# Side-chain choices in a minibinder against hypoxic response protein 1

The target is hypoxic response protein 1 from Piscirickettsia, possibly a single domain of it. The site combines a helical face of hydrophobic residues and lysines with neighbouring loops and a histidine-bearing strand.

Target sequence: MTIVKDIMTSPVITGHMDSTIGEIYSFFKSKNIHHLPIVHDNHLAGLISDSDIVMALSPYWGTAAEQNRDTDTANRLAHQIMTRHPICTQANESIETAAKRILQKDVSCLPVLDEDNSLCGILTWKDIIKHFIQDHLNDADNPLPLINFKDTDSE

Starting binder, a helical design of 87 residues: QHYNGISKEEFIKMFEKFAKNMGFDDDFIEKVVSDEKKQERAYEIMKNLMSYLKKLFKEVEKKEGKSSLGEFFKKNLPEMYNKFLNN

All structures and binding effects here come from computation, and none is measured in a laboratory. Each step makes one or two substitutions in the template, meaning the best design so far, and is compared with it.

## Around the target's I129 and I133

Step 1 combines M22R and K75R, and predicted binding is greatly reduced. In the template, binder M22 rests against target K126 and I129, while binder K75 hydrogen-bonds to target H34 and forms a salt bridge with D50. The variant cannot be placed reliably. Arginine beside a target lysine may be repelled, but neither substitution is tested alone.

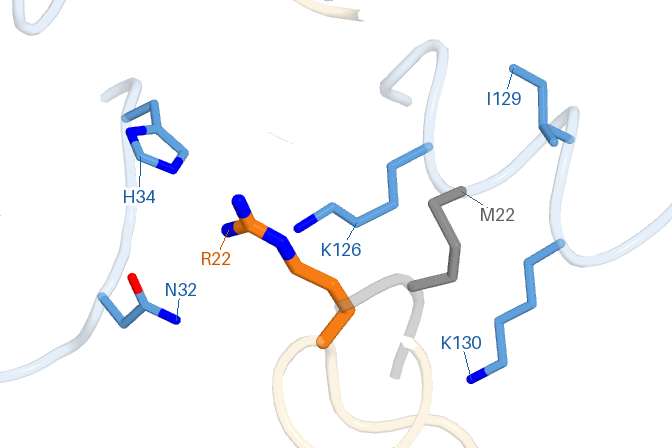
M22R laid onto the template's pose near target K126, I129 and K130, with the old side chain gray, the new one orange and target residues blue. Only one of the repeated predictions is pictured each time, with dashes for its possible hydrogen bonds; a bond that most other predictions lack is treated as absent in the text.

Step 2, F24E, is predicted to weaken binding sharply. From a binder loop, F24 lies against target K130, I133 and Q134. The glutamate variant has no dependable binding geometry, probably because a carboxylate cannot replace the ring's nonpolar contact.

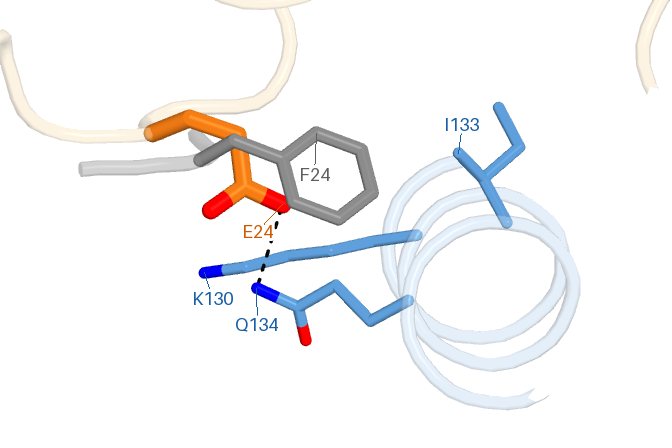
F24E with target K130, I133 and Q134.

With F15I and F18R in step 3, predicted affinity is much lower. Both sit in binder helix 1, where F18 contacts target I133 and F15 only grazes L137. The new complex is uncertain. A charge against I133 is the likelier cause, though F15I could also disturb the binder's fold.

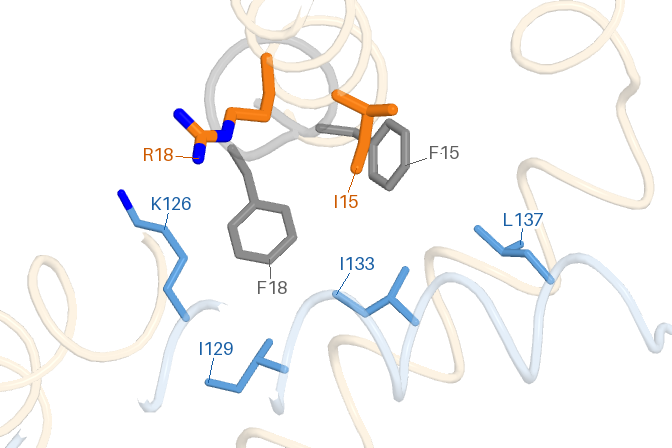
F18R and F15I laid onto the template's pose, with target K126, I129, I133 and L137.

Step 4 makes L49Y in helix 3 and is predicted to impair binding severely. Binder L49 lightly brushes target I129, F132 and I133. No trustworthy model shows where tyrosine goes, but the space may be too tight or too nonpolar for it.

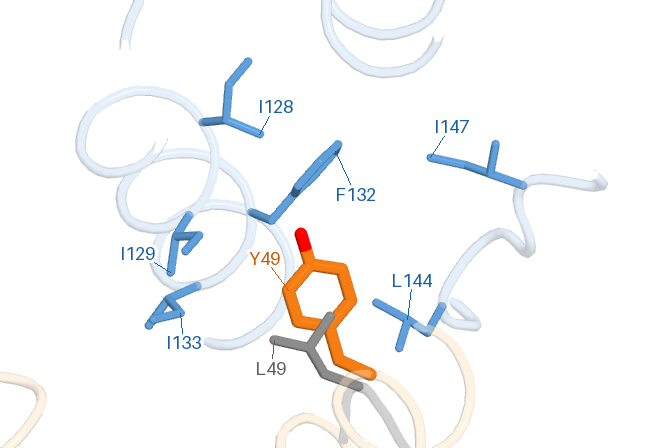
L49Y among target I129, F132 and I133.

Step 5 pairs G23L with I45V, leaving predicted binding essentially unchanged. Binder position 23 keeps its hydrogen bond to target K130, which uses the backbone. In helix 3, V45 retains target H136 and L137 but loses F132, I133 and L144, while binder F15 settles against L137. The starting design is still the template.

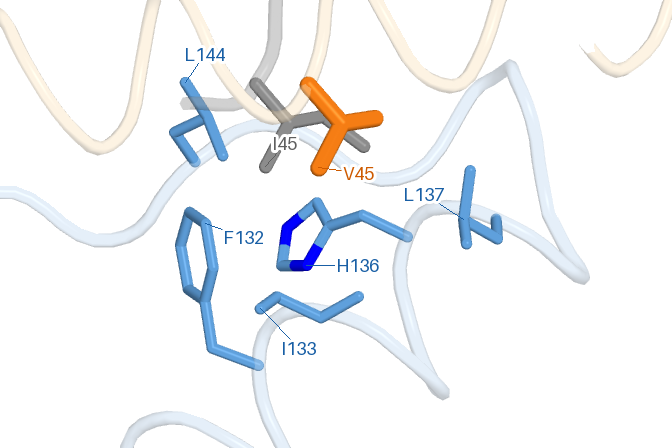
I45V with target F132, I133, H136, L137 and L144.

The step 6 variant, M22L with N76D, is predicted to bind more tightly and becomes the template. Binder L22 keeps target K126 and I129 and adds K130. In helix 4, N76 hardly reaches target K126, whereas D76 hydrogen-bonds to H34. Either a better nonpolar fit or an acid near basic residues could account for the gain.

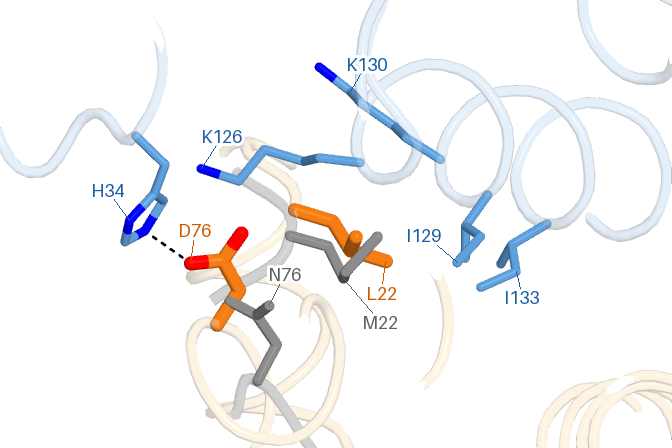
M22L and N76D with target H34, K126, I129 and K130.

Step 7 brings I45Y and L69F, and predicted binding is reduced, so neither is kept. Binder Y45 gains a hydrogen bond to the backbone of target F132 but leaves L137. Binder F69 adds target L103 to its W125 contact. Elsewhere, binder R41 loses its bond to the target N142 backbone, and binder L49 loses F132. The larger rings may gain contacts at their neighbours' expense.

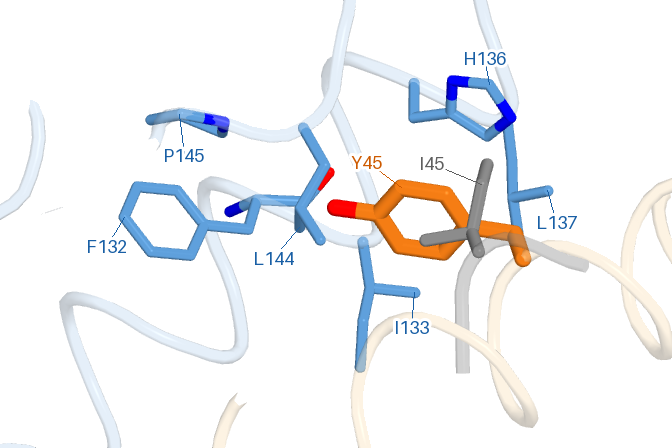
I45Y beside target F132, I133, H136, L137 and L144.

After L22Y in step 8, predicted affinity is about the same. Tyrosine holds target K126 and I129 but loses K130, and contacts elsewhere are both gained and lost. The position seems to accept an aromatic ring without benefit, and the template keeps L22.

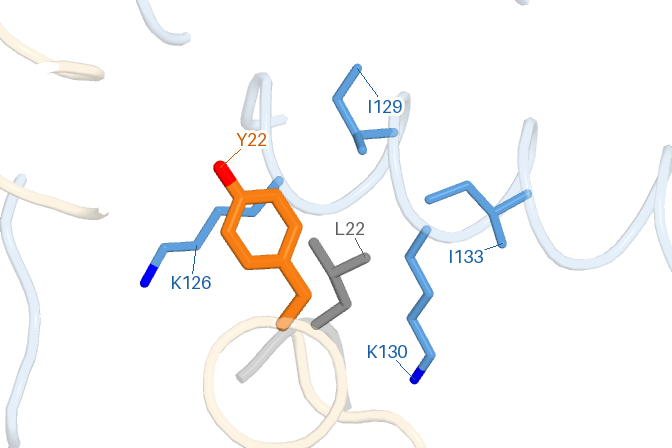
L22Y with target K126, I129, K130 and I133.

## The target's D106 loop

Step 9, S68N at the start of helix 4, is predicted to strengthen binding and is carried forward. Binder S68 hydrogen-bonds to target D106 and the V107 backbone and touches S108. N68 concentrates on D106, keeping the bond from its own backbone and also bonding to the backbone of D106. Binder S67 now bonds to D106 too, and binder N21 to target K126, so the benefit may come from a small resettling of the interface.

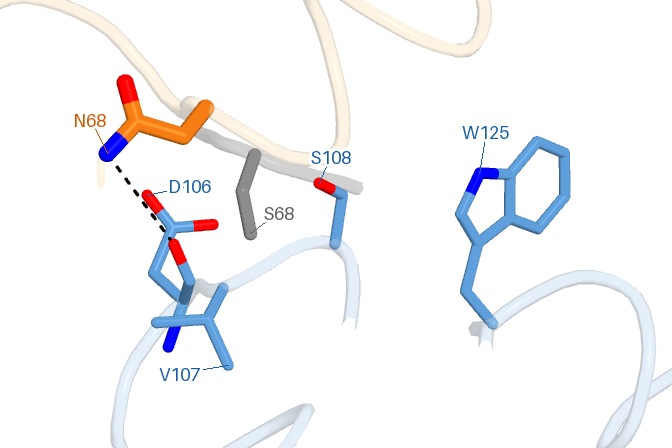
S68N with target D106, V107, S108 and W125.

Step 10 introduces N68K and D76Q, with little change in predicted binding. Binder K68 keeps only its backbone bond to target D106, and Q76 replaces the template's salt bridge to target K126 with a hydrogen bond. Neither template side chain appears indispensable, though opposing effects could cancel. The pair is not kept.

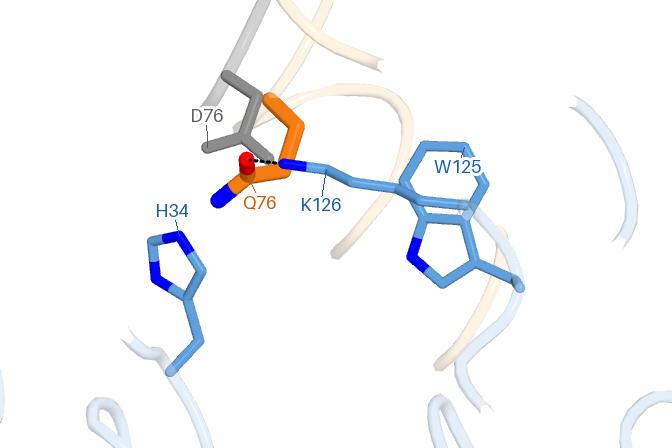
D76Q near target H34, W125 and K126.

For S67E in step 11, predicted affinity is far lower. In the loop before helix 4, binder S67 hydrogen-bonds to target D106, while glutamate finds no stable partner. The binder shifts, and its V60 contact and N68 backbone bond with D106 disappear. Repulsion between the two carboxylates is a plausible cause, and S67 stays.

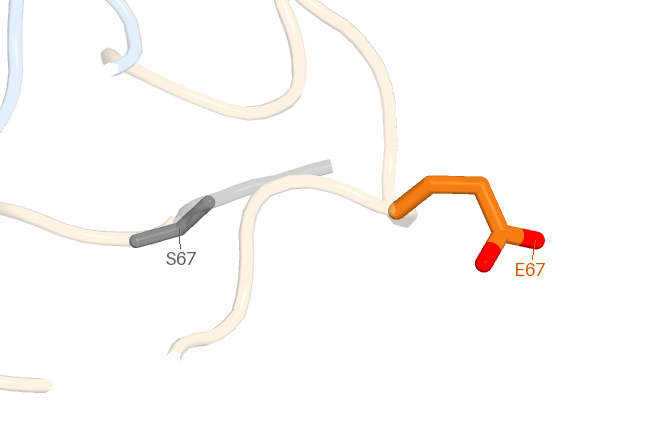
S67E, with the old binder laid onto the new pose and no target residue close enough to draw.

## The helical face and the patch around target H35

Step 12 places A42F in helix 3, and predicted binding is effectively unchanged. Alanine skims target L137, while phenylalanine reaches I133. However, binder F18 loses target I129 and binder R41 loses its packing against A140, which may offset the added contact. The template keeps A42.

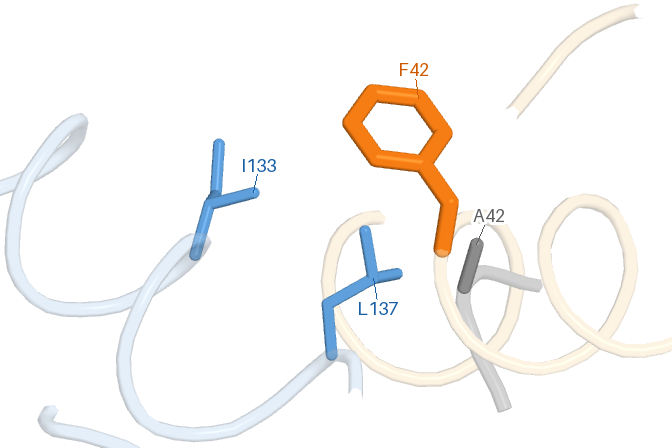
A42F with target I133 and L137.

Step 13, F72E in helix 4, is predicted to improve binding and gives the new template. Before the substitution, the ring lies against target H35 and S108. Glutamate hydrogen-bonds to both, as well as to W125, and rests against H34. This patch offers hydrogen-bond donors that a phenyl ring cannot satisfy well, which probably explains why the same exchange fares so differently at binder position 24.

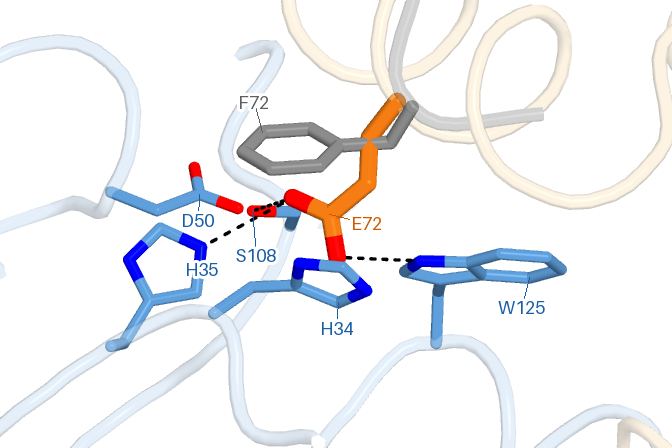
F72E among target H34, H35, S108 and W125.

## The rim of the interface

With K55L in step 14, predicted affinity stays about level. In helix 3, binder K55 makes only glancing contact with target D151, whereas leucine meets I147. Binder N48 also gains a bond to the target P145 backbone. These peripheral contacts seem to add little, and K55 remains.

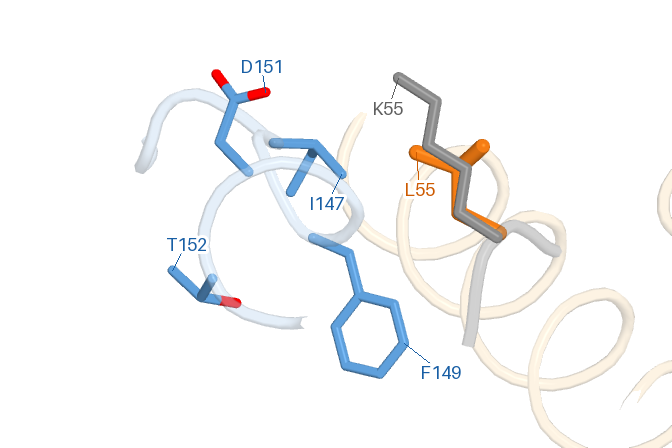
K55L near target I147, F149 and D151.

The step 15 variant, F24Y, is predicted to bind more weakly and is set aside. Tyrosine keeps the contacts with target K130, I133 and Q134 and adds hydrogen bonds to the K130 and Q134 backbones, while binder N48 loses target L144. The contacts do not readily explain the drop, although burying a hydroxyl may cost more than its bonds repay.

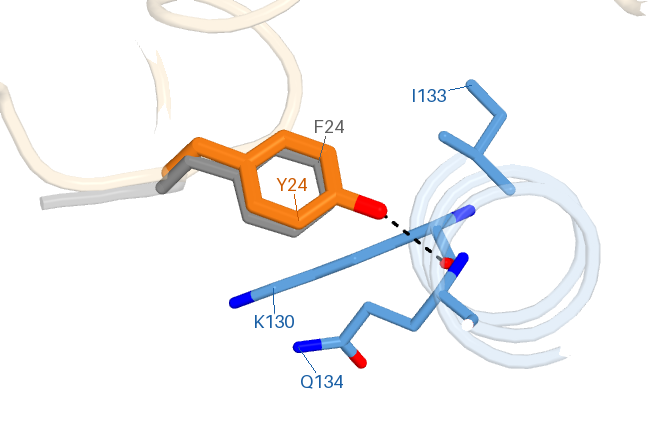
F24Y with target K130, I133 and Q134.

Step 16 makes N48G in helix 3, and predicted binding is about unchanged. Binder N48 touches target L144, while glycine only just approaches F149, and binder Y52 loses its contact with target I147. These contacts appear dispensable, but the template keeps N48.

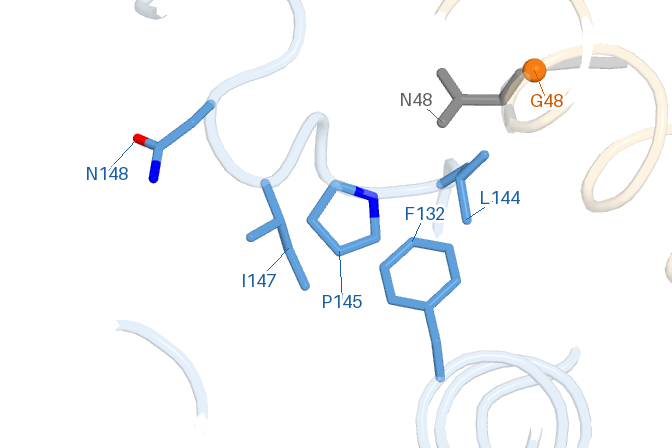
N48G near target L144, P145 and I147.

Step 17, V60N in helix 3, also leaves predicted affinity much the same. Asparagine keeps valine's contact with target D106 and adds a hydrogen bond, but binder S67 loses its own bond to D106. One donor seems to replace another, and V60 stays.

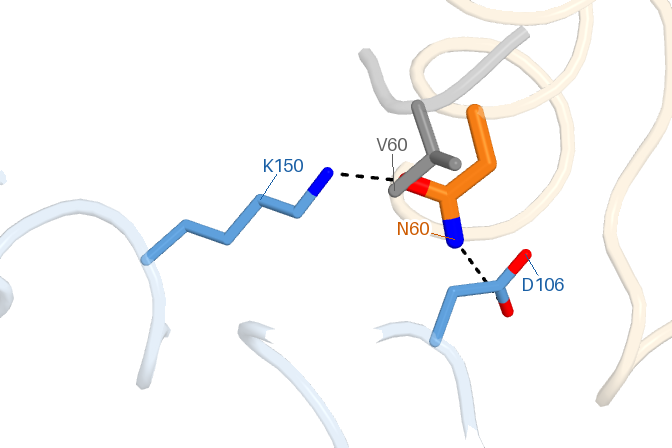
V60N with target D106 and K150.

## What the whole interface asks of a binder

The best design is the template from step 13. It carries M22L, S68N, F72E and N76D, and is predicted to bind much more tightly than the start, with a confidently modelled interface.

Best sequence: QHYNGISKEEFIKMFEKFAKNLGFDDDFIEKVVSDEKKQERAYEIMKNLMSYLKKLFKEVEKKEGKSNLGEEFKKDLPEMYNKFLNN

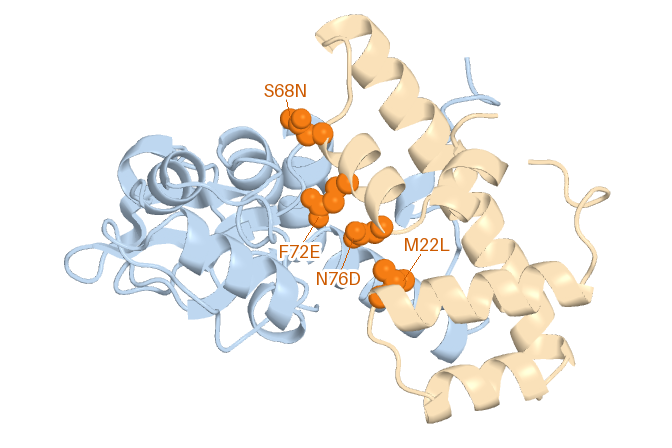
The whole final complex, with the target pale blue, the binder pale orange and side chains that differ from the start as orange spheres.

The predictions favor nonpolar cover over target I129, I133 and L137, supplied by binder F18, L22, F24, I45 and L49. Position 22 accepts leucine or tyrosine, whereas position 24 prefers phenylalanine to both tyrosine and glutamate. Alongside, binder R41 bonds to the target backbone, and L69 and F73 cover target W125.

The polar side favors matched partners: glutamate at binder 72 for target H35, S108 and W125, lysine at 75 for D50, and a polar or acidic residue at 76 for H34 and K126. Target D106 is served by serine at binder 67 and by the backbone at 68 and 69, with asparagine preferred over serine at 68.

The predictions argue against charges on the hydrophobic face, an acid at binder 67, tyrosine at 49, and enlarging 45 and 69 together. Added contacts from binder positions 42, 55 and 60 bring no clear predicted gain, so a new contact should be weighed against what the rest of the interface gives up.